The target is a PilZ domain-containing protein from an uncultured Oscillibacter sp.

Target sequence: MQMKERRKHSRITVNERAWIYHFEESASPSNLEDCLIVDISESGACIQCATCHQEGQPIAFTCQEIMENGLRPVVGVVMWSRRHAEGCWRHGIQFLGLSTQMLRRIQDQVIRAAGKGPGPDGK

Starting minibinder sequence: MSKEEEKLIFKIEALISYREYVIQLLDEREENPDFYSEEQRKLFKRVRKEVNKYDDKTLEKLLEKPDTGEEKIKIYQKKMFELFKELKKQ

Co-folded model of the target and the binder:
Amino acid sequence: MQMKERRKHSRITVNERAWIYHFEESASPSNLEDCLIVDISESGACIQCATCHQEGQPIAFTCQEIMENGLRPVVGVVMWSRRHAEGCWRHGIQFLGLSTQMLRRIQDQVIRAAGKGPGPDGK
Amino acid sequence: MSKEEEKLIFKIEALISYREYVIQLLDEREENPDFYSEEQRKLFKRVRKEVNKYDDKTLEKLLEKPDTGEEKIKIYQKKMFELFKELKKQ
């Protein structure tokens, strides 16, 4: 099989800390919670958090790198949710309302934030 | 800046982002009217009228009055979600 195909994969594992806001429930402070961006692509992300968000629910998320670069929160809709562990749910999010260029900028910022870890040194 | 103010800012910016998506969806549909029935087009006009009640400047002003701003954010959030669901059914 082909060997250099990893770069064509649309989804990149990042494990980046973030915050998720859900629009349907208005109870403060339950509308806003800590989450983890497990992976991200040009069109979506997998978001892990303690609350189960149902399929079809609109959400927004941001992270430190997105905010520091003056970007607004990313809005999306839950496409699926799955229990990952006790008290821990993963959600497939499809991004909404952003141009391909803006989505690429968001993806780049999140990947850059993840790359600040001690491991990779692409220089 | 207080922790509560940071949360309010995030909520408002998230609502603005969401509003921009709803407007984008409306714009795309109005550029392709032949894909939709007359009843659907009437719905799109009604949704746009409701969305226009809460433009970006109106939402940003909620930061100036945090006490009433939180309540208005809840009302607008619920309204925008209902409008989004109606559009997605189309």
């Amino acid at each position: 099989m082909q060997m250099k195909e990893r770069r064509k994969h649309s989804r990149i594992t990042v494990n980046e800390r973030a915050w998720i806001y859900h629009f349907e429930e208005s109870a403060s402070p339950s509308n806003l919670e800590d989450c983890l961006i497990v992976d991200i692509s040009e069109s979506g992300a997998c978001i892990q958090c303690a609350t189960c968000h149902q399929e079809g629910q609109p959400i927004a998320f941001t992270c430190q790198e997105i905010m520091e670069n003056g970007l607004r929160p990313v809005v999306g809709v839950v496409m699926w949710s799955r229990r990952h562990a006790e008290g821990c749910w993963r959600h497939g999010i499809q991004f909404l309302g952003l141009s391909t260029q803006m989505l690429r900028r968001i993806q780049d910022q999140v990947i850059r934030a993840a790359g600040k870890g001690p491991g990779p040194d692409g220089k | 800046m207080s922790k509560e103010e940071e949360k309010l800012i995030f909520k408002i910016e998230a609502l603005i982002s969401y509003r921009e998506y709803v407007i984008q969806l409306l714009d795309e549909r109005e550029e392709n009217p032949d894909f939709y029935s007359e009843e659907q087009r009437k719905l799109f006009k009604r949704v746009r009228k409701e969305v226009n009640k809460y433009d970006d400047k109106t939402l940003e002003k909620l930061l100036e009055k945090p006490d009433t701003g939180e309540e208005k954010i809840k009302i607008y959030q619920k309204k925008m979600f209902e409008l989004f669901k109606e559009l997605k059914k189309q």

All structures and effects described here are computational predictions that have not been checked by experiment.

## Mutant 1: K78R

K78R is expected to leave affinity about the same. The lysine, on binder helix 4, has no consistent partner on the target, and arginine only grazes target E25. The charges are complementary, but such a marginal contact probably adds little. The starting design remains the parent sequence.

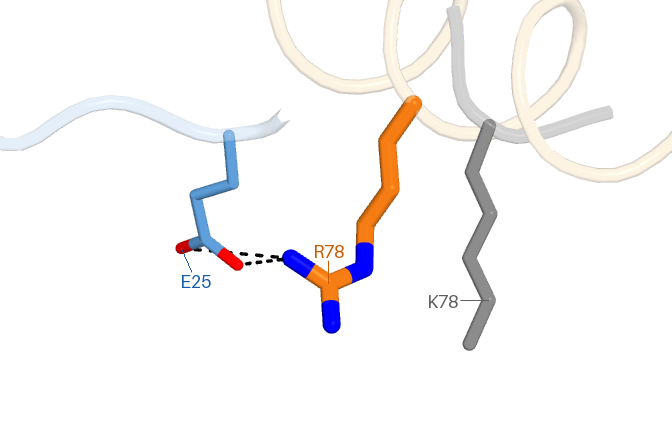
K78R near target E25, with the old side chain in gray, the new one in orange and target residues in blue. The close-ups each come from a single predicted structure, whose polar contacts are dashed; the text follows the consensus of the predictions, so the two can differ.

## Mutant 2: K74E+Q77A

Predicted affinity is essentially unchanged by K74E+Q77A, and neither change is kept. Both lie on helix 4. Binder Q77 hydrogen-bonds to target Y21 and the backbone of F23 and also rests against F23, whereas alanine merely brushes Y21. Position 74 goes from no stable contact to a faint one with target Y21 and N31. Elsewhere, binder F81 gains target E25 and binder A14 loses target F23. The glutamine's hydrogen bonds seem dispensable, unless the other differences compensate for them.

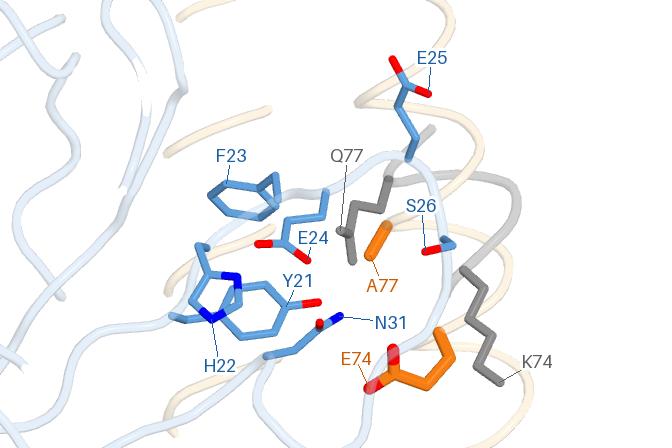
K74E+Q77A beside target residues Y21 through S26 and N31.

## Mutant 3: K74N

K74N brings no clear predicted gain or loss. Unlike the lysine, asparagine settles against target A27. Binder Q77 also moves its backbone hydrogen bond from target F23 to E24 and stops packing against F23, while binder F81 picks up target F23 and E25. This looks like an even exchange of contacts along the target loop, and the parent sequence stays as it is.

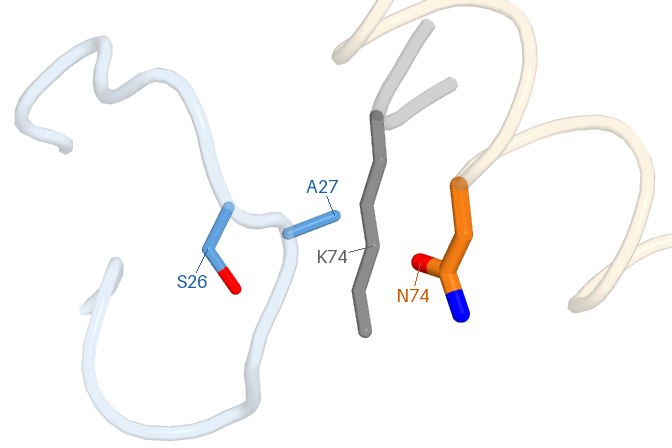
K74N with target S26 and A27.

## Mutant 4: Q77N

Q77N is expected to enhance affinity. Asparagine keeps both of the glutamine's hydrogen bonds, to target Y21 and the F23 backbone, and now packs against Y21 in place of F23. New contacts also form between binder E6 and target W19, binder K11 and target L32, and binder F81 and target F23. Offering the same amide on a side chain one methylene shorter may let the binder sit more snugly. Q77N joins the parent sequence.

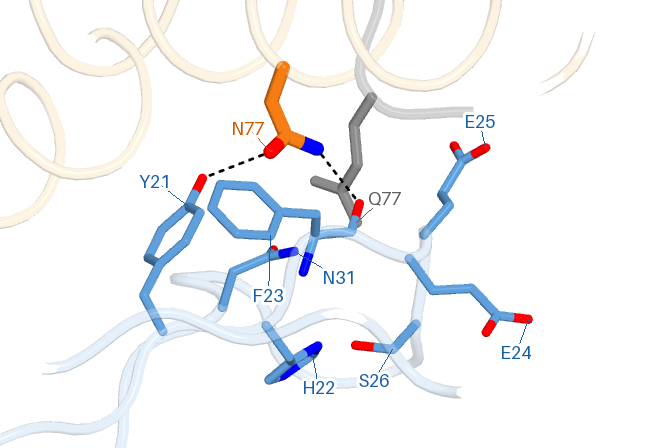
Q77N alongside target Y21, F23 and their neighbors.

## Mutant 5: F10T+Q24N

Predicted affinity decreases with F10T+Q24N, so the pair is dropped. Binder F10, on helix 1, covers a largely hydrophobic patch that includes target W19, I20, Y21, L32, F61, T62 and P73. Threonine reaches only L32. Farther along the helix, shortening Q24 loosens its contact with target G97. Binder E6 also loses target W19, although binder E13 gains a salt bridge to target R72. Uncovering the patch is the likelier cause, but neither change is tested alone.

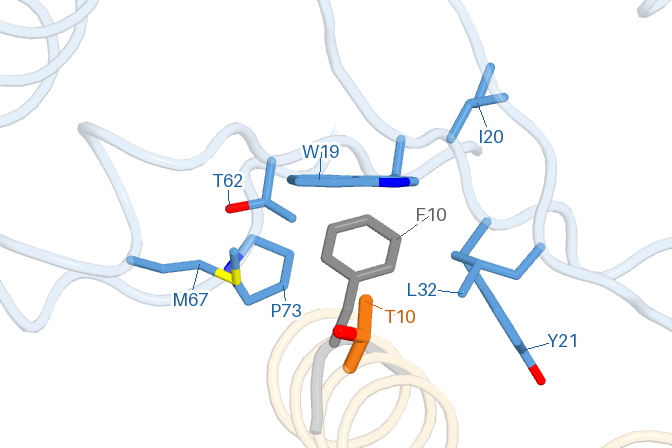
F10T against target W19, I20, Y21, L32, T62, M67 and P73.

## Mutant 6: L15G

L15G gives a large predicted loss and is not kept. The helix 1 leucine lies against target F23, but the mutant cannot be placed on the target with confidence, so there are no reliable new contacts to compare. Glycine removes a hydrophobic side chain and favors helices poorly, so the damage may extend to the binder's own fold.

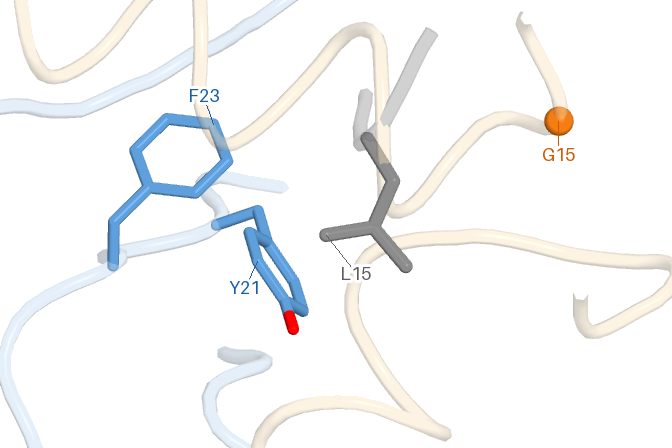
L15G laid onto the earlier design's pose, with target Y21 and F23.

## Mutant 7: E13L

The E13L mutant is expected to be a much weaker binder. Glutamate at this helix 1 position touches target P73, and leucine keeps that contact while adding target I106. The contacts alone do not account for the loss, but they show that an extra hydrophobic contact is no guarantee of improvement. E13 stays.

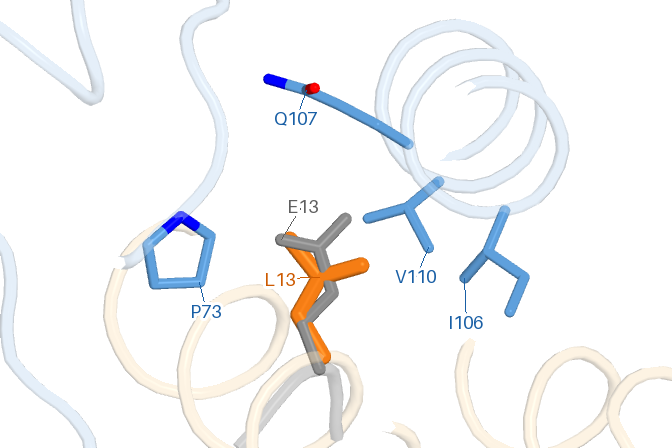
E13L with target P73, I106, Q107 and V110, the old binder laid onto the new pose.

## Mutant 8: K11Q+F84H

With K11Q+F84H, predicted affinity increases. On helix 1, glutamine lies against target Y21 and L32 just as lysine does. On helix 4, F84 has no persistent contact in the parent sequence, whereas histidine meets target P58. Binder L15 loses its contact with target F23. A neutral residue may suit the Y21/L32 surface better, or the P58 contact may help, but the two contributions cannot be separated. Both changes are carried forward alongside Q77N.

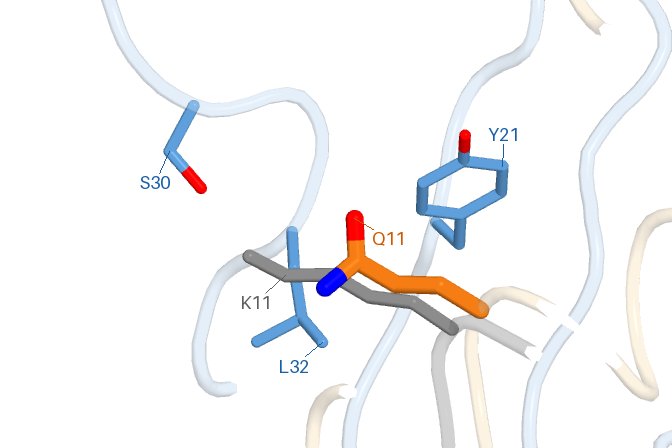
K11Q next to target Y21, S30 and L32.

## Mutant 9: S17D

S17D is expected to reduce affinity sharply and is discarded. Binder S17, on helix 1, hydrogen-bonds to the backbone of target P73. Aspartate instead touches target V75 and forms a salt bridge with R72. Meanwhile binder E20 loses its own bridge to that arginine, and binder F10 loses target I20.

A proline backbone offers only a carbonyl acceptor, to which serine can donate a hydrogen bond and a charged aspartate cannot. The mutant therefore seems to give up a well-placed bond for a salt bridge that merely replaces another.

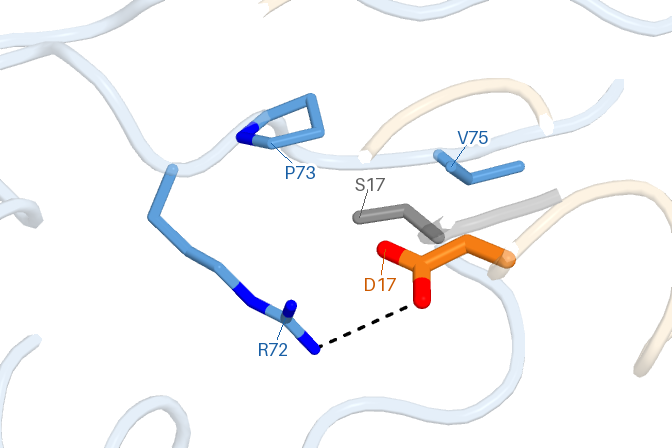
S17D with target R72, P73 and V75.

## Mutant 10: Q11D

A large predicted loss follows from Q11D. Glutamine spans target Y21 and L32, while the shorter aspartate contacts only Y21, albeit with a new hydrogen bond. The neighboring binder F10 also loses target W19 and I20. The cost of stripping water from a carboxylate beside a hydrophobic surface, along with the poorer packing, probably outweighs the new bond. Q11 is retained.

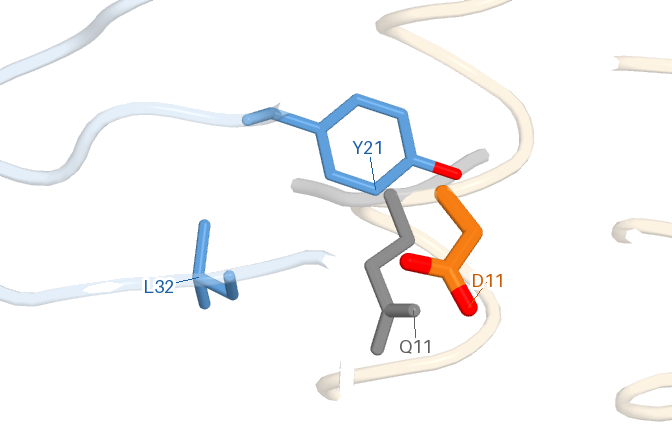
Q11D beside target Y21 and L32.

## Mutant 11: A14G

A14G is expected to make a weaker binder. The alanine methyl on helix 1 nestles among target Y21, F23 and P73, whereas glycine only skims target F23, A60, P73 and V75. Binder Q11 also loses target L32. Removing the methyl likely leaves a small gap and makes the helix more flexible, and the parent sequence keeps A14.

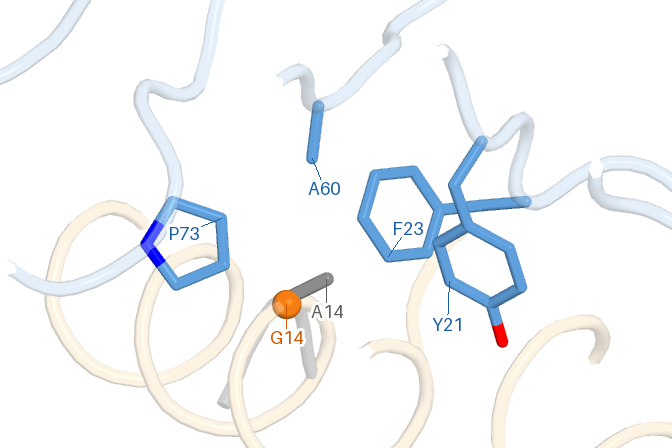
A14G among target Y21, F23, A60 and P73.

## Mutant 12: Y18L+N77H

Predicted affinity decreases steeply for Y18L+N77H, and neither change is adopted. Binder Y18, on helix 1, reaches both target F23 and P58, but leucine reaches only F23. Histidine at 77 still lies against target Y21 and F23 but lacks the asparagine's hydrogen bond to Y21. Binder A14 loses target P73, while binder E13 gains a salt bridge to target R72. Losing the ring at 18, fitting a bulkier residue at 77, or both could be responsible.

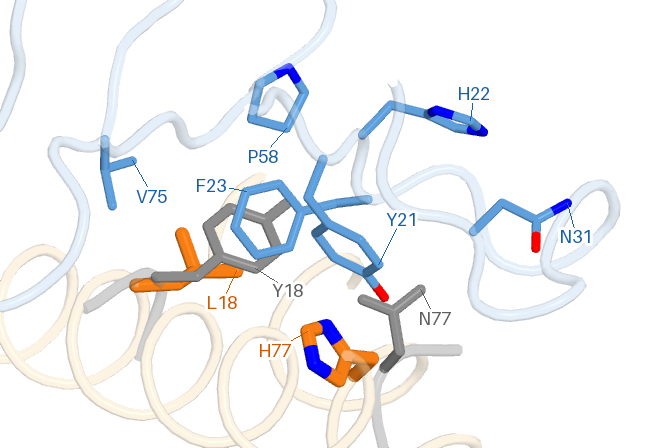
Y18L+N77H with target Y21, H22, F23, N31, P58 and V75.

## Mutant 13: Y18F+K88A

Y18F+K88A is expected to reduce affinity. Phenylalanine preserves the tyrosine's contacts with target F23 and P58, while alanine removes the hydrogen bond from binder K88, on helix 4, to the backbone of target G56. That bond is the most visible casualty, although a role for the tyrosine hydroxyl cannot be excluded. The parent sequence is unchanged.

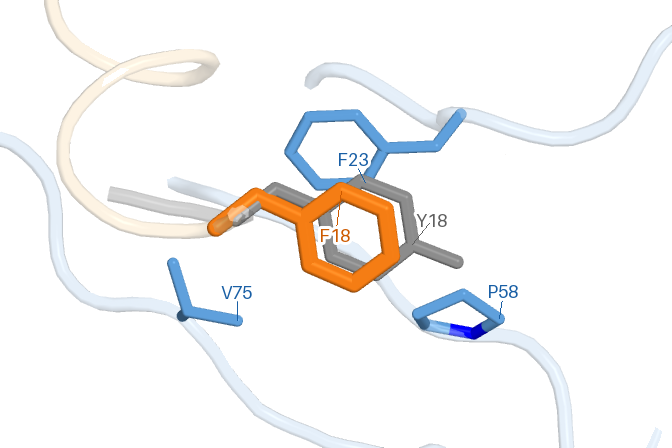
Y18F near target F23, P58 and V75.

## Mutant 14: Q11E

Q11E produces a predicted loss and is set aside. Glutamate keeps the contact with target Y21 but gives up L32, and a new salt bridge between binder E60 and target R72 does not make up the difference. Because glutamate and glutamine are nearly the same shape, this points to the negative charge. It also fits the larger loss with aspartate, which holds that charge on a shorter side chain.

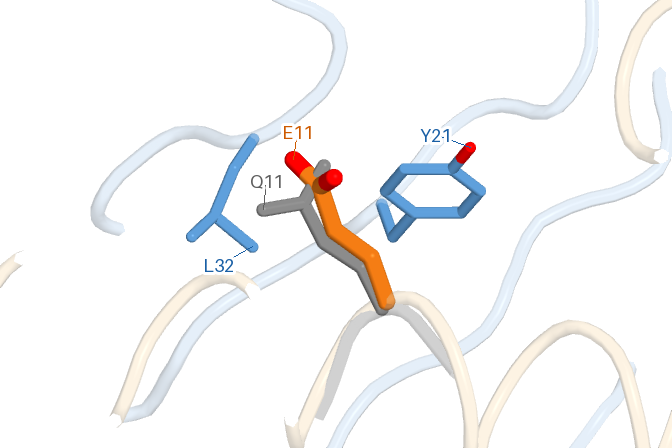
Q11E against target Y21 and L32.

## Mutant 15: A14V

A14V is expected to reduce affinity greatly. Valine retains the alanine's contacts with target Y21, F23 and P73 and adds A60. However, binder Q11 loses target L32, and binder N77 loses its hydrogen bond to target Y21. The branched side chain may wedge the surfaces apart. With glycine also unfavorable, the site appears sized for alanine, which stays.

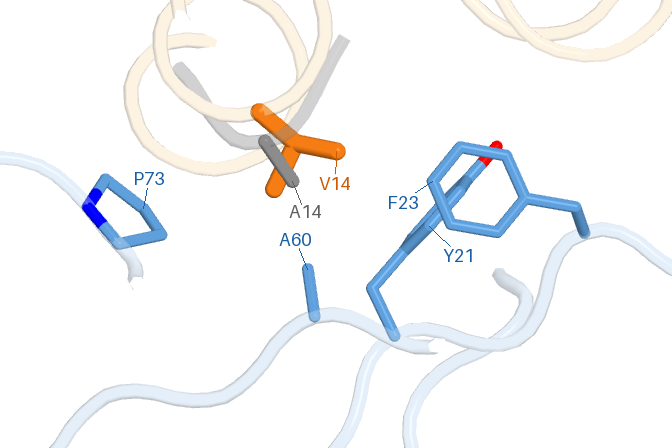
A14V surrounded by target Y21, F23, A60 and P73.

## Mutant 16: F10H

Predicted affinity holds roughly steady with F10H. Phenylalanine's broad footprint on target W19, I20, Y21, L32, A60, F61, T62 and P73 gives way to histidine contacts with Y21 and M67. Binder Q11 loses target L32, while binder E13 gains a salt bridge to target R72 and binder Q24 meets target G97.

The contacts do not fully explain why so much lost packing is tolerated. A flat ring may be enough here, or the gains elsewhere may compensate. F10 remains in the parent sequence.

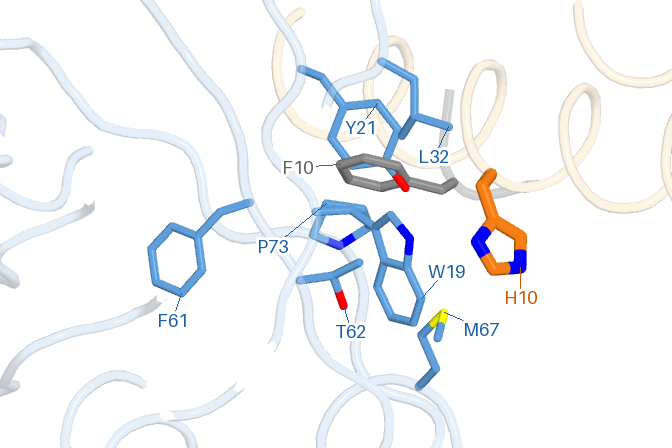
F10H with target W19, Y21, L32, F61, T62, M67 and P73.

## Mutant 17: S17L

S17L is expected to be a far weaker binder and is not kept. Leucine lies against target P73 and V75 but cannot make the serine's hydrogen bond to the P73 backbone. As with aspartate, binder E20 loses its salt bridge to target R72 and binder F10 loses target I20, though here binder E6 gains target L71. Similar losses from two such different residues suggest that the site needs a small hydrogen-bond donor.

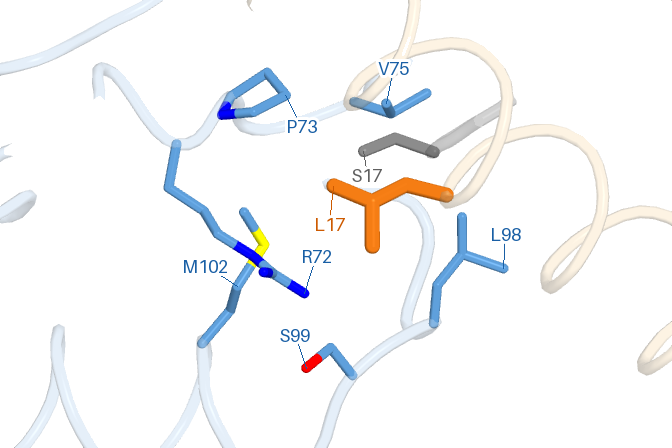
S17L near target R72, P73, V75, L98, S99 and M102.

## Mutant 18: E82R

E82R yields a predicted gain. The glutamate on helix 4 has no lasting contact with the target, whereas arginine forms a salt bridge with target E25. Since that target loop carries both E24 and E25, reversing the charge plausibly turns some repulsion into attraction. E82R is carried forward.

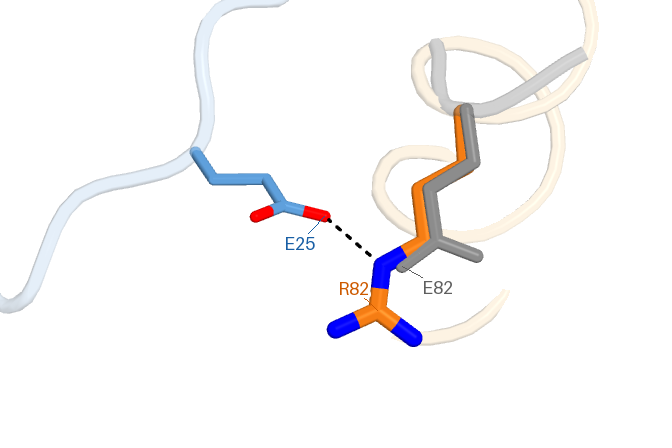
E82R with target E25.

## The resulting design

The best design overall is K11Q+Q77N+E82R+F84H. It is expected to be a much stronger binder than the starting design, and its interface is predicted with confidence.

Final sequence: MSKEEEKLIFQIEALISYREYVIQLLDEREENPDFYSEEQRKLFKRVRKEVNKYDDKTLEKLLEKPDTGEEKIKIYNKKMFRLHKELKKQ

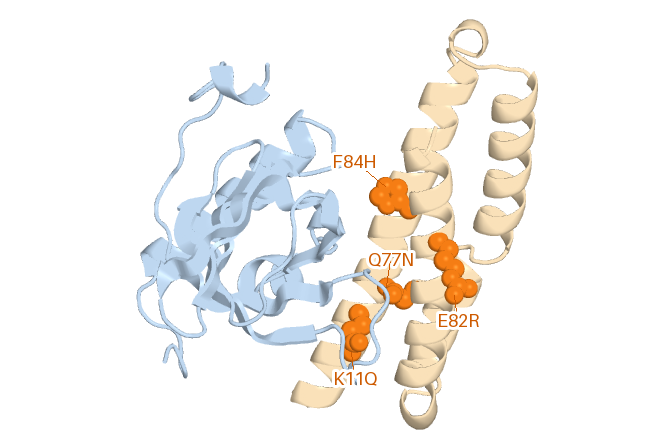
The final complex, with the target in pale blue, the binder in pale orange and the side chains that differ from the start as orange spheres.

## What this target wants

The predictions favor a binder that lays helix 1 across the target's exposed strands and nearby loops, around W19, Y21, F23, L32, P58 and P73. On that helix they favor alanine at 14 and serine at 17, where it bonds to the target P73 backbone. Position 10 accepts either phenylalanine or histidine, and position 11 does better with neutral glutamine than with either acid. Binder E13 and L15 are worth keeping, as is Y18, although it is only changed in pairs.

On helix 4, the predictions favor asparagine at 77, bonding to target Y21 and the F23 backbone, and arginine at 82, opposite target E25. Binder F81 covers the same target loop. Binder H84 against target P58 and binder K88 at the target G56 backbone also look useful, on the evidence of paired changes only.

The changes to avoid are glycine at 14 or 15, larger side chains at 14 or 17, negative charge at 11 and leucine at 13. Several of these add a contact and still lower predicted affinity, so a new interaction should always be weighed against those it displaces.